Mutations in an antibody Fv against bacterial ribosomal protein uL18

The binder covers a surface of the large ribosomal subunit protein uL18 made up of exposed strands, adjacent helices and the loops between them. This surface combines aromatic and aliphatic patches with lysines and acidic side chains.

Target sequence: MNQDKSIRRITRTRAKTKGTQERPRLSVFRSNKFIYGQIINDEKGNTLIGVSEKELSDKKMNKTEKAKELGKIIAGNAKKKKINKVVFDRGGYAYHGRVKAFAEGAREGGLDF

Starting Fv: VH: QVQLQESGPGLVKPSETLSLTCTVSGFDISLYSWHWVRQAPGKGLEWLGVIGLLGSTEYNTPFTSRLTISVDTSKNQFSLKLSSVTAADTAVYYCARSQFLAFDHWGQGTLVTVSS VL: EIVLTQSPDFQSVTPKEKVTITCRASQSVEKFLHWYQQKPDQSPKLLIKHANILASGIPSRFSGSGSGTDFTLTINSLEAEDAATYYCQQTVDTPTTFGQGTKLEIK

In silico complex, binder last:
């Protein structure tokens, strides 16, 4: 098992996208069943906002549509908490498909990154 | 400070509709998912349903024909209606907020007794 | 529907001891498992979210571990105020479900 490459990739991502109180980290993650997003203050180690695809409780949208809606929702919640600027962390995922849709939704919702 | 408070009649006759309201203070109700959970005396927790971020609802299977959950954003409230109640519906009813799927705030709970 | 089975159903414990409560899911819930404490005549209170993250305001003697199907809640040095019923909950699937509960009493 070669954990060393996985650990280095994660470490480099964290160093590049570390969130602060003034510019927290917008993170996207895909589980086996749904996607979710978080806005994280890495200085305090806490999640400021977290939403998941499952919390949409929608049965009609496809996965890409849900990802975009999730991005819009997390941005709206961020705006209400006076969070306007973030550092986007795509994790280990390529920037396309649902990850891209999430980011586009977040920008449409007003997050600056 | 977020507070959730259930309100409604504590006694409901069989075959009638149980109607409860959860009043939310300190929070914009439109930012979260809102749940109803009940607990029969001496029993465990039973999830009834949720109203999600886009206003869509999901109900636990036994309740799909009897349960309605709705939201009134102008009053910062969400509600439960459970029709055709029986003694089996006697329970403490809780409203709860979820954030990132965890139920991080719960109401105080209100006992509803279904009795003639 | 995902069934959560807790062990033990009941435990009588001495203050200052370490207490372990387990929750087993009938299928993987990944890390979407949460723990609640319910004291008599009170509403549930979130203790641990997402398997191992301590909820706000919860003392550090509480911790959680596990992923997939097997989860543990640990109280490292039990205090008298910890006498309560503890529930696990999965939120990976609808309907969200709770374990049957574990009642802790103080000797």
């Amino acid at each position: 098992m070669n954990q060393d490459k996985s650990i280095r990739r994660i470490t480099r991502t964290r160093a590049k996208t570390k969130g602060t109180q003034e510019r927290p980290r917008l993170s996207v993650f895909r589980s086996n069943k749904f996607i979710y997003g978080q806005i994280i203050n890495d200085e305090k180690g806490n999640t400021l906002i977290g939403v998941s695809e499952k919390e949409l409780s929608d049965k009609k949208m496809n996965k890409t549509e849900k990802a975009k809606e999730l991005g819009k929702i997390i941005a709206g919640n961020a705006k209400k908490k006076k969070i306007n600027k973030v550092v986007f962390d795509r994790g280990g995922y390529a920037y396309h498909g649902r990850v891209k849709a999430f980011a586009e939704g977040a920008r449409e919702g007003g997050l600056d990154f | 400070q977020v507070q959730l408070q259930e309100s409604g009649p504590g006694l409901v006759k069989p075959s009638e509709t149980l109607s409860l309201t959860c009043t939310v203070s300190g929070f914009d109700i439109s930012l979260y998912s809102w749940h109803w959970v009940r607990q029969a005396p001496g029993k465990g927790l039973e999830w009834l349903g949720v109203i999600g971020l886009l206003g869509s609802t999901e109900y636990n299977t036994p309740f799909t024909s009897r349960l309605t959950i709705s939201v009134d954003t102008s009053k910062n409230q969400f509600s439960l209606k459970l029709s055709s109640v029986t003694a089996a519906d006697t329970a403490v009813y809780y409203c709860a907020r979820s954030q990132f799927l965890a139920f991080d705030h719960w109401g105080q709970g209100t006992l509803v007794t279904v009795s003639s | 529907e995902i069934v959560l089975t807790q062990s033990p159903d009941f435990q009588s414990v001495t203050p200052k001891e370490k207490v372990t409560i387990t929750c087993r899911a009938s299928q993987s819930v990944e890390k979407f498992l949460h723990w609640y404490q319910q004291k008599p005549d009170q509403s549930p209170k979130l203790l641990i979210k997402h398997a191992n993250i301590l909820a706000s305001g919860i003392p550090s003697r509480f911790s959680g571990s596990g992923s997939g199907t097997d989860f543990t809640l640990t109280i490292n040095s039990l205090e008298a105020e910890d006498a309560a019923t503890y529930y696990c909950q999965q939120t990976v699937d609808t309907p969200t479900t709770f374990g049957q509960g574990t009642k802790l009493e103080i000797k």

Binder residues carry the prefix H: (heavy chain) or L: (light chain), target residues carry none, and numbering is sequential along each chain. All structures are predicted, and each effect comes from comparing computed interfaces, with nothing measured. Every mutant is made from and compared with the baseline, the best design so far, which is initially the starting Fv.

(1) H:S33N/L:Q27D replaces a serine hydrogen-bonded to the E55 backbone and a glutamine that grazes K33. If these mutations are introduced, the predicted verdict for binding is severe impairment. No reliable pose emerges, so the cause is uncertain, but asparagine may be too large to sit so near the target backbone.

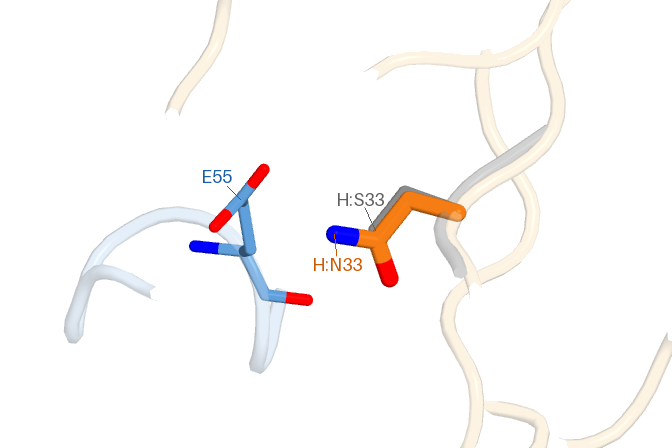
H:S33N is overlaid on the baseline pose beside E55, with the old side chain gray, the new one orange and the target blue. Only one of the repeated predictions is pictured each time, with dashes for its possible hydrogen bonds; the discussion ignores those that don't recur across predictions.

(2) H:S33T/H:L53G/H:F100L/L:T94L alters three heavy-chain residues that hydrogen-bond to E55, plus a threonine bonded to K54. H:L53 also lies against L56 and I73, while H:F100 covers Y36, Q38 and G50 through S52. In this model, the mutations appear to leave the binder far worse at binding. Its placement becomes uncertain. Glycine removes nonpolar surface, but no single mutation can be blamed.

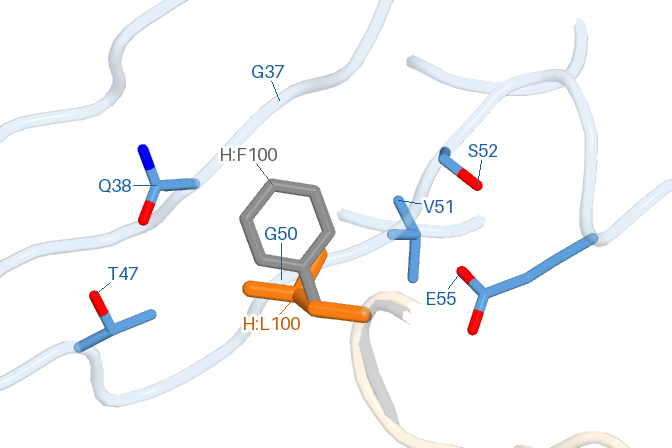
H:F100L is overlaid on the baseline pose with G37, Q38, T47, G50, V51, S52 and E55.

(3) In H:Y32F/H:E58V/L:A55Q/L:T94S, the original H:E58 hydrogen-bonds to S57 and L:T94 to K54, while the other two make no lasting contact. These mutations are expected to weaken the complex greatly. There is no dependable pose to inspect, though valine's inability to form a side-chain hydrogen bond may contribute.

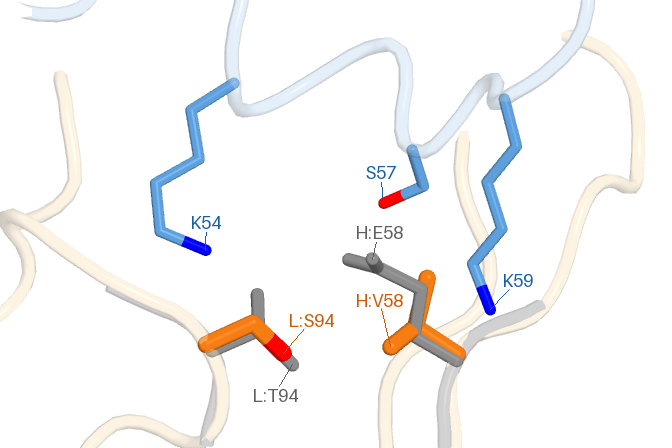
H:E58V and L:T94S are overlaid on the baseline pose with K54, S57 and K59.

(4) H:E58R/H:L101M reverses the charge beside S57 and replaces a leucine nestled among F34, S52, K54 and E55. Against the target, this mutant is predicted to perform far worse than the baseline. Its contacts cannot be assigned with confidence. Flexible methionine may fit less well than branched leucine, although the charge reversal could share responsibility.

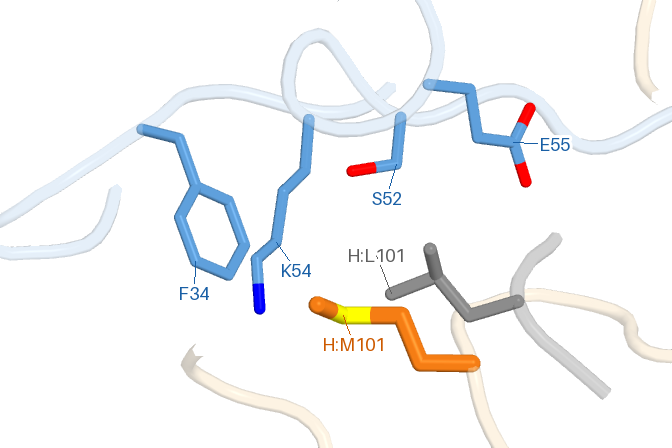
H:L101M is shown with F34, S52, K54 and E55.

(5) H:S30Y/H:F100H enlarges a serine that brushes K80 and exchanges the phenyl ring resting on the strands around Y36 and V51. The upshot is much poorer predicted binding. The Fv finds no convincing pose, possibly because histidine is too polar for this patch or because tyrosine crowds K80.

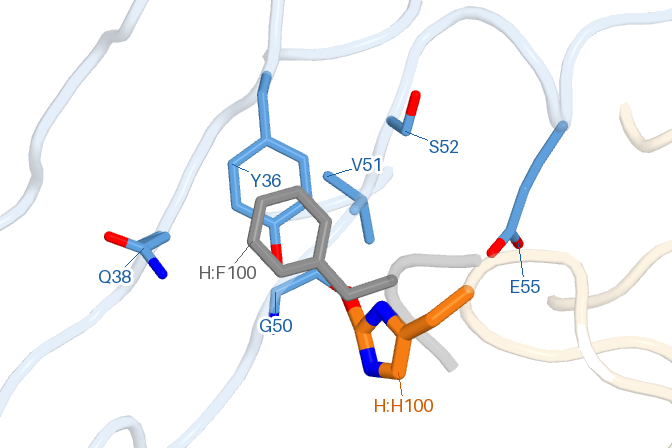
H:F100H is shown with Y36, Q38, G50, V51, S52 and E55.

(6) L:D93Q/L:T94W changes the salt-bridge partner of K33 and the hydrogen-bond partner of K54. With this pair introduced, the computed verdict for binding is impairment. Glutamine only skims both lysines, and tryptophan leans on K54 without bonding to it. H:E58 trades its S57 hydrogen bond for a salt bridge with K59, which apparently does not repay the lost light-chain polar contacts.

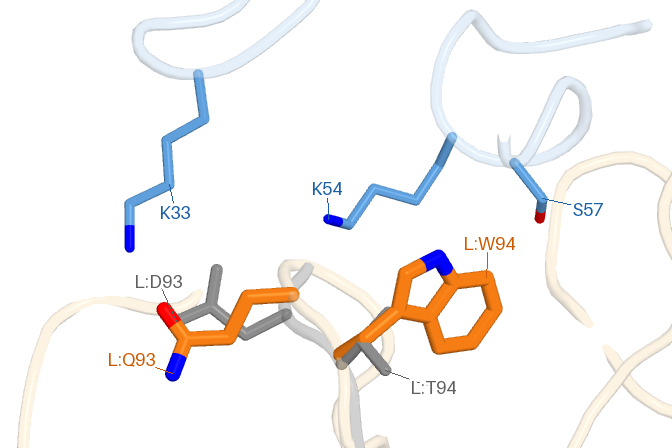
L:D93Q and L:T94W are shown with K33, K54 and S57.

(7) H:S33A/L:V92R removes the hydroxyl bonded to the E55 backbone and replaces a valine lying against K33. In the model, the pair seems to leave the Fv worse at binding. Alanine still touches E55, and H:S98 gains a hydrogen bond to that glutamate. Arginine brings its positive charge close to K33, making repulsion a likely, though not isolated, cause.

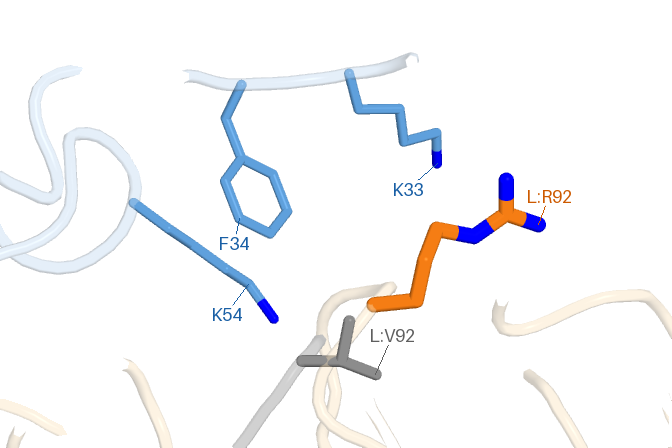
L:V92R is shown with K33, F34 and K54.

(8) H:V50Q/H:L101E puts polar groups in place of a valine marginally touching S57 and the leucine beside F34 and K54. A weaker complex is expected. Glutamine makes no steady contact, while glutamate hydrogen-bonds to S52 and forms a salt bridge with K54. However, the pose shifts, and H:L53 loses its backbone bond to E55 and its contact with I73. These losses probably outweigh the new charge pair.

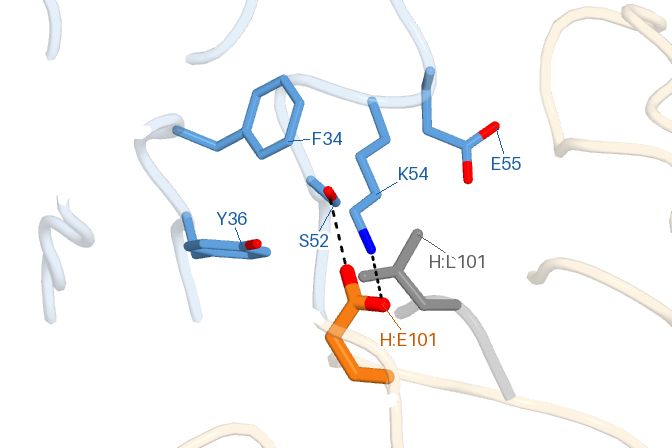
H:L101E is shown with F34, Y36, S52, K54 and E55.

(9) H:L31M/H:F100I replaces a leucine resting on K80 and the phenylalanine over the strands. This mutant's predicted performance against the target is better, and it becomes the baseline. Methionine reaches N77 and K81 as well as K80. Isoleucine gives up S52 but keeps Y36, Q38, G50, V51 and the backbone bond to E55. Nearby, H:S30 gains a hydrogen bond to K80 and H:S98 to E55. Longer reach along the helix or closer seating on the strands could explain the gain.

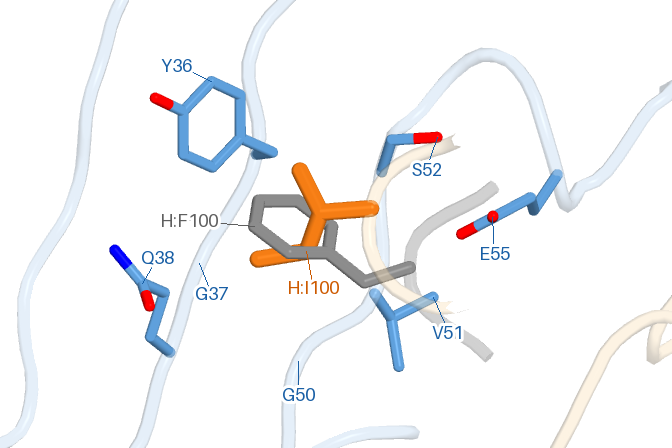
H:F100I is shown with Y36, G37, Q38, G50, V51, S52 and E55.

(10) H:L53I/L:I53Q changes a heavy-chain leucine that now touches V51 and pairs backbones with E55, along with a light-chain isoleucine lacking steady contact. In short, the mutant is predicted to bind better, and both mutations are carried forward. H:I53 keeps the backbone bond and meets I73 instead of V51, while L:Q53 remains unengaged. Isoleucine's branching may suit the helix surface, although an indirect light-chain contribution is possible.

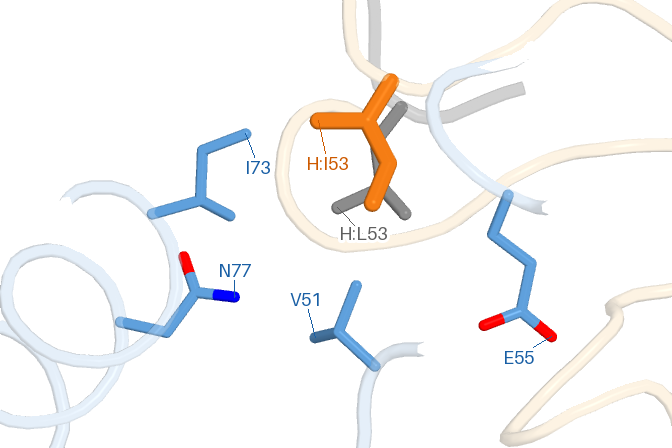
H:L53I is shown with V51, E55, I73 and N77.

(11) H:S33H/H:S56Y substitutes rings for a serine now packed against E55 and another at the edge of S57. If both are introduced, the modelled verdict for binding is heavy impairment. No trustworthy pose remains. Crowding near E55 is plausible, since the asparagine and threonine mutants at H:33 fare similarly, though each carries other mutations.

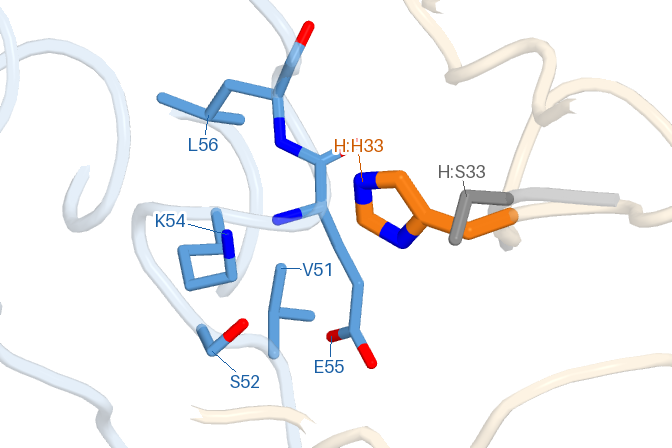
H:S33H is overlaid on the baseline pose with V51, S52, K54, E55 and L56.

(12) H:L101N/L:T94Y replaces the leucine contacting F34, S52 and K54 and the threonine bonded to K54. As modelled, the Fv appears no better or worse at binding, and the baseline stands. Asparagine loses F34 but hydrogen-bonds to S52 and preserves the backbone bond to E55. Tyrosine lies along K54 and bonds to its backbone. The new polar contacts seem to balance the lost packing.

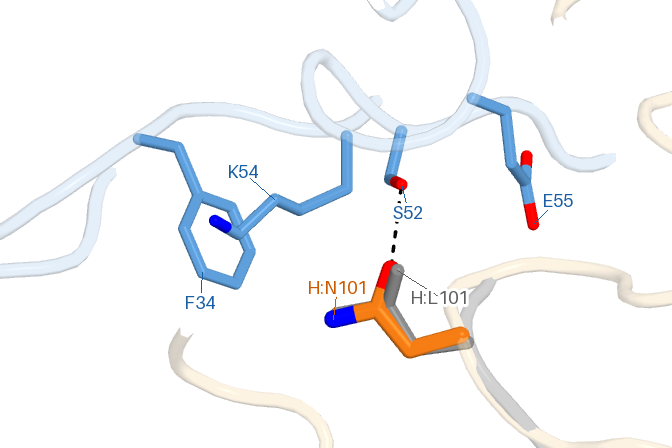
H:L101N is shown with F34, S52, K54 and E55.

(13) H:E58R/L:K31M changes a glutamate lying against S57 and K59 and a lysine that touches F29 and hydrogen-bonds to Y36. The pair is expected to weaken the complex. Arginine forms a salt bridge with D58, while methionine contacts both aromatic rings without the hydrogen bond. Losing that bond, or placing positive charge near K59, may cost more than the salt bridge returns.

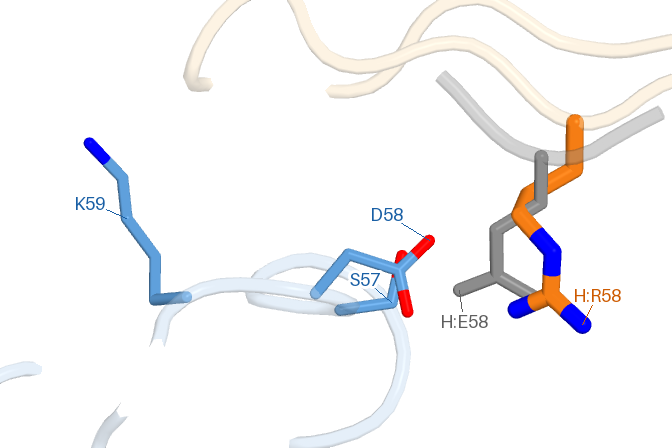
H:E58R is shown with S57, D58 and K59.

(14) H:S33A/H:S56G/H:Q99E/L:V92H alters residues that respectively contact E55, graze S57, rest on G50 and lightly touch K33, F34 and K54. Against the target, this mutant is computed to outperform the baseline, which it replaces. The new heavy-chain residues keep their predecessors' contacts. Histidine settles against K33 and bonds through its backbone to K54, while H:L54 gains a backbone-to-backbone bond with L56. These bonds may underlie the gain, and a mostly neutral histidine would avoid the repulsion suspected for arginine in mutant 7.

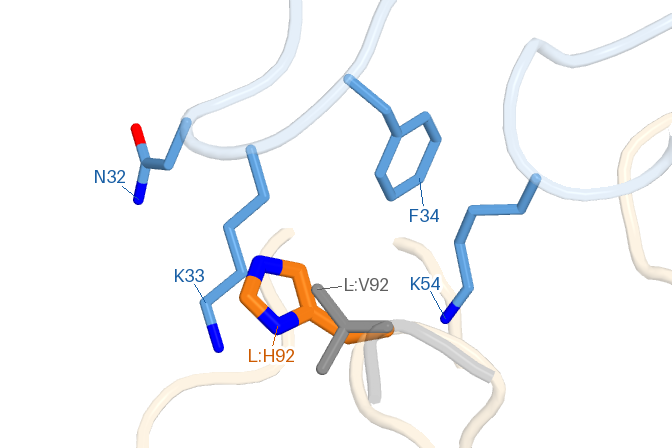
L:V92H is shown with N32, K33, F34 and K54.

(15) H:G56Q/H:T57L replaces the glycine skirting S57 and a threonine whose backbone hydrogen-bonds to K59. The result is far worse predicted binding. Glutamine contacts S57 and D58, but leucine disengages and the K59 bond disappears. The larger side chains may disturb the loop conformation that supports this bond, although the contacts hardly explain so large a decline.

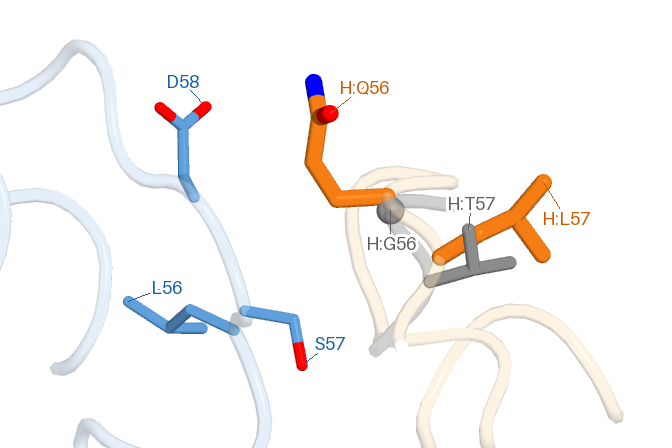
H:G56Q and H:T57L are shown with L56, S57 and D58.

(16) H:E99D/L:T91D shortens the glutamate on G50 and replaces a threonine whose backbone bonds to K54. If these aspartates are introduced, the predicted verdict for binding is impairment. Both make only glancing contact, and the backbone bonds from L:91 and L:92 to K54 are lost. The shorter H:99 side chain probably lacks reach, while charge at L:91 may displace its loop.

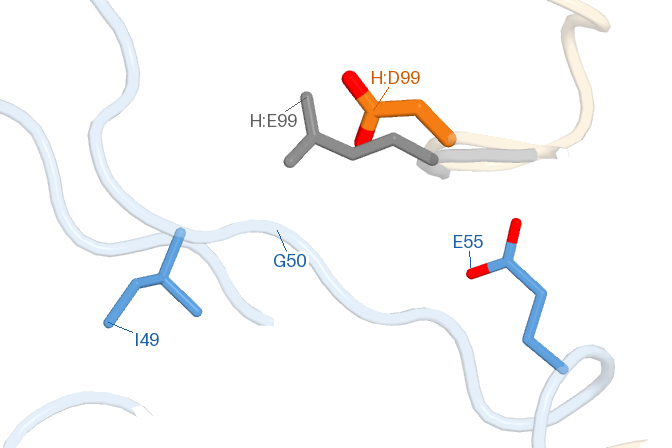
H:E99D is shown with I49, G50 and E55.

The best design overall is mutant 14, which accumulates H:L31M/H:S33A/H:L53I/H:S56G/H:Q99E/H:F100I/L:I53Q/L:V92H. Its interface is modelled with confidence, and its predicted binding is far better than that of the starting Fv.

Final Fv: VH: QVQLQESGPGLVKPSETLSLTCTVSGFDISMYAWHWVRQAPGKGLEWLGVIGILGGTEYNTPFTSRLTISVDTSKNQFSLKLSSVTAADTAVYYCARSEILAFDHWGQGTLVTVSS VL: EIVLTQSPDFQSVTPKEKVTITCRASQSVEKFLHWYQQKPDQSPKLLIKHANQLASGIPSRFSGSGSGTDFTLTINSLEAEDAATYYCQQTHDTPTTFGQGTKLEIK

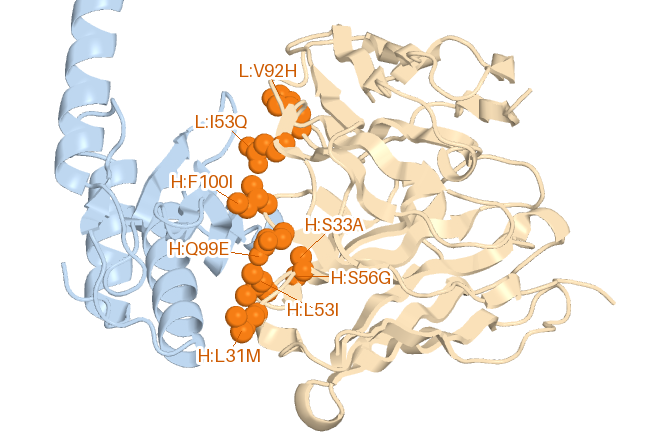
The final complex is shown with the target pale blue, the binder pale orange and side chains that differ from the start as orange spheres.

The predictions favor an interface built around K54, E55 and L56, held by backbone hydrogen bonds from H:53, H:54, H:100, H:101, L:91 and L:92. Nonpolar side chains supply the packing: isoleucine at H:100 on the strands, isoleucine and leucine at H:53 and H:54 against L56 and I73, and methionine at H:31 along N77 and K80. Leucine suits H:101, although asparagine is tolerated alongside L:T94Y. At the edges, the favored design keeps H:D28 paired with K80, L:D93 paired with K33, L:K31 bonded to Y36 and L:F32 against F34 and Y36. It also has small residues at H:33 and H:56, glutamate at H:99 and histidine at L:92.

Because every mutant combines mutations, preferences at single positions remain inferences. Within that limit, the predictions argue against bulk at H:33 or H:56, arginine at H:58 or L:92, and new salt bridges or side-chain contacts that come at the expense of the backbone hydrogen bonds.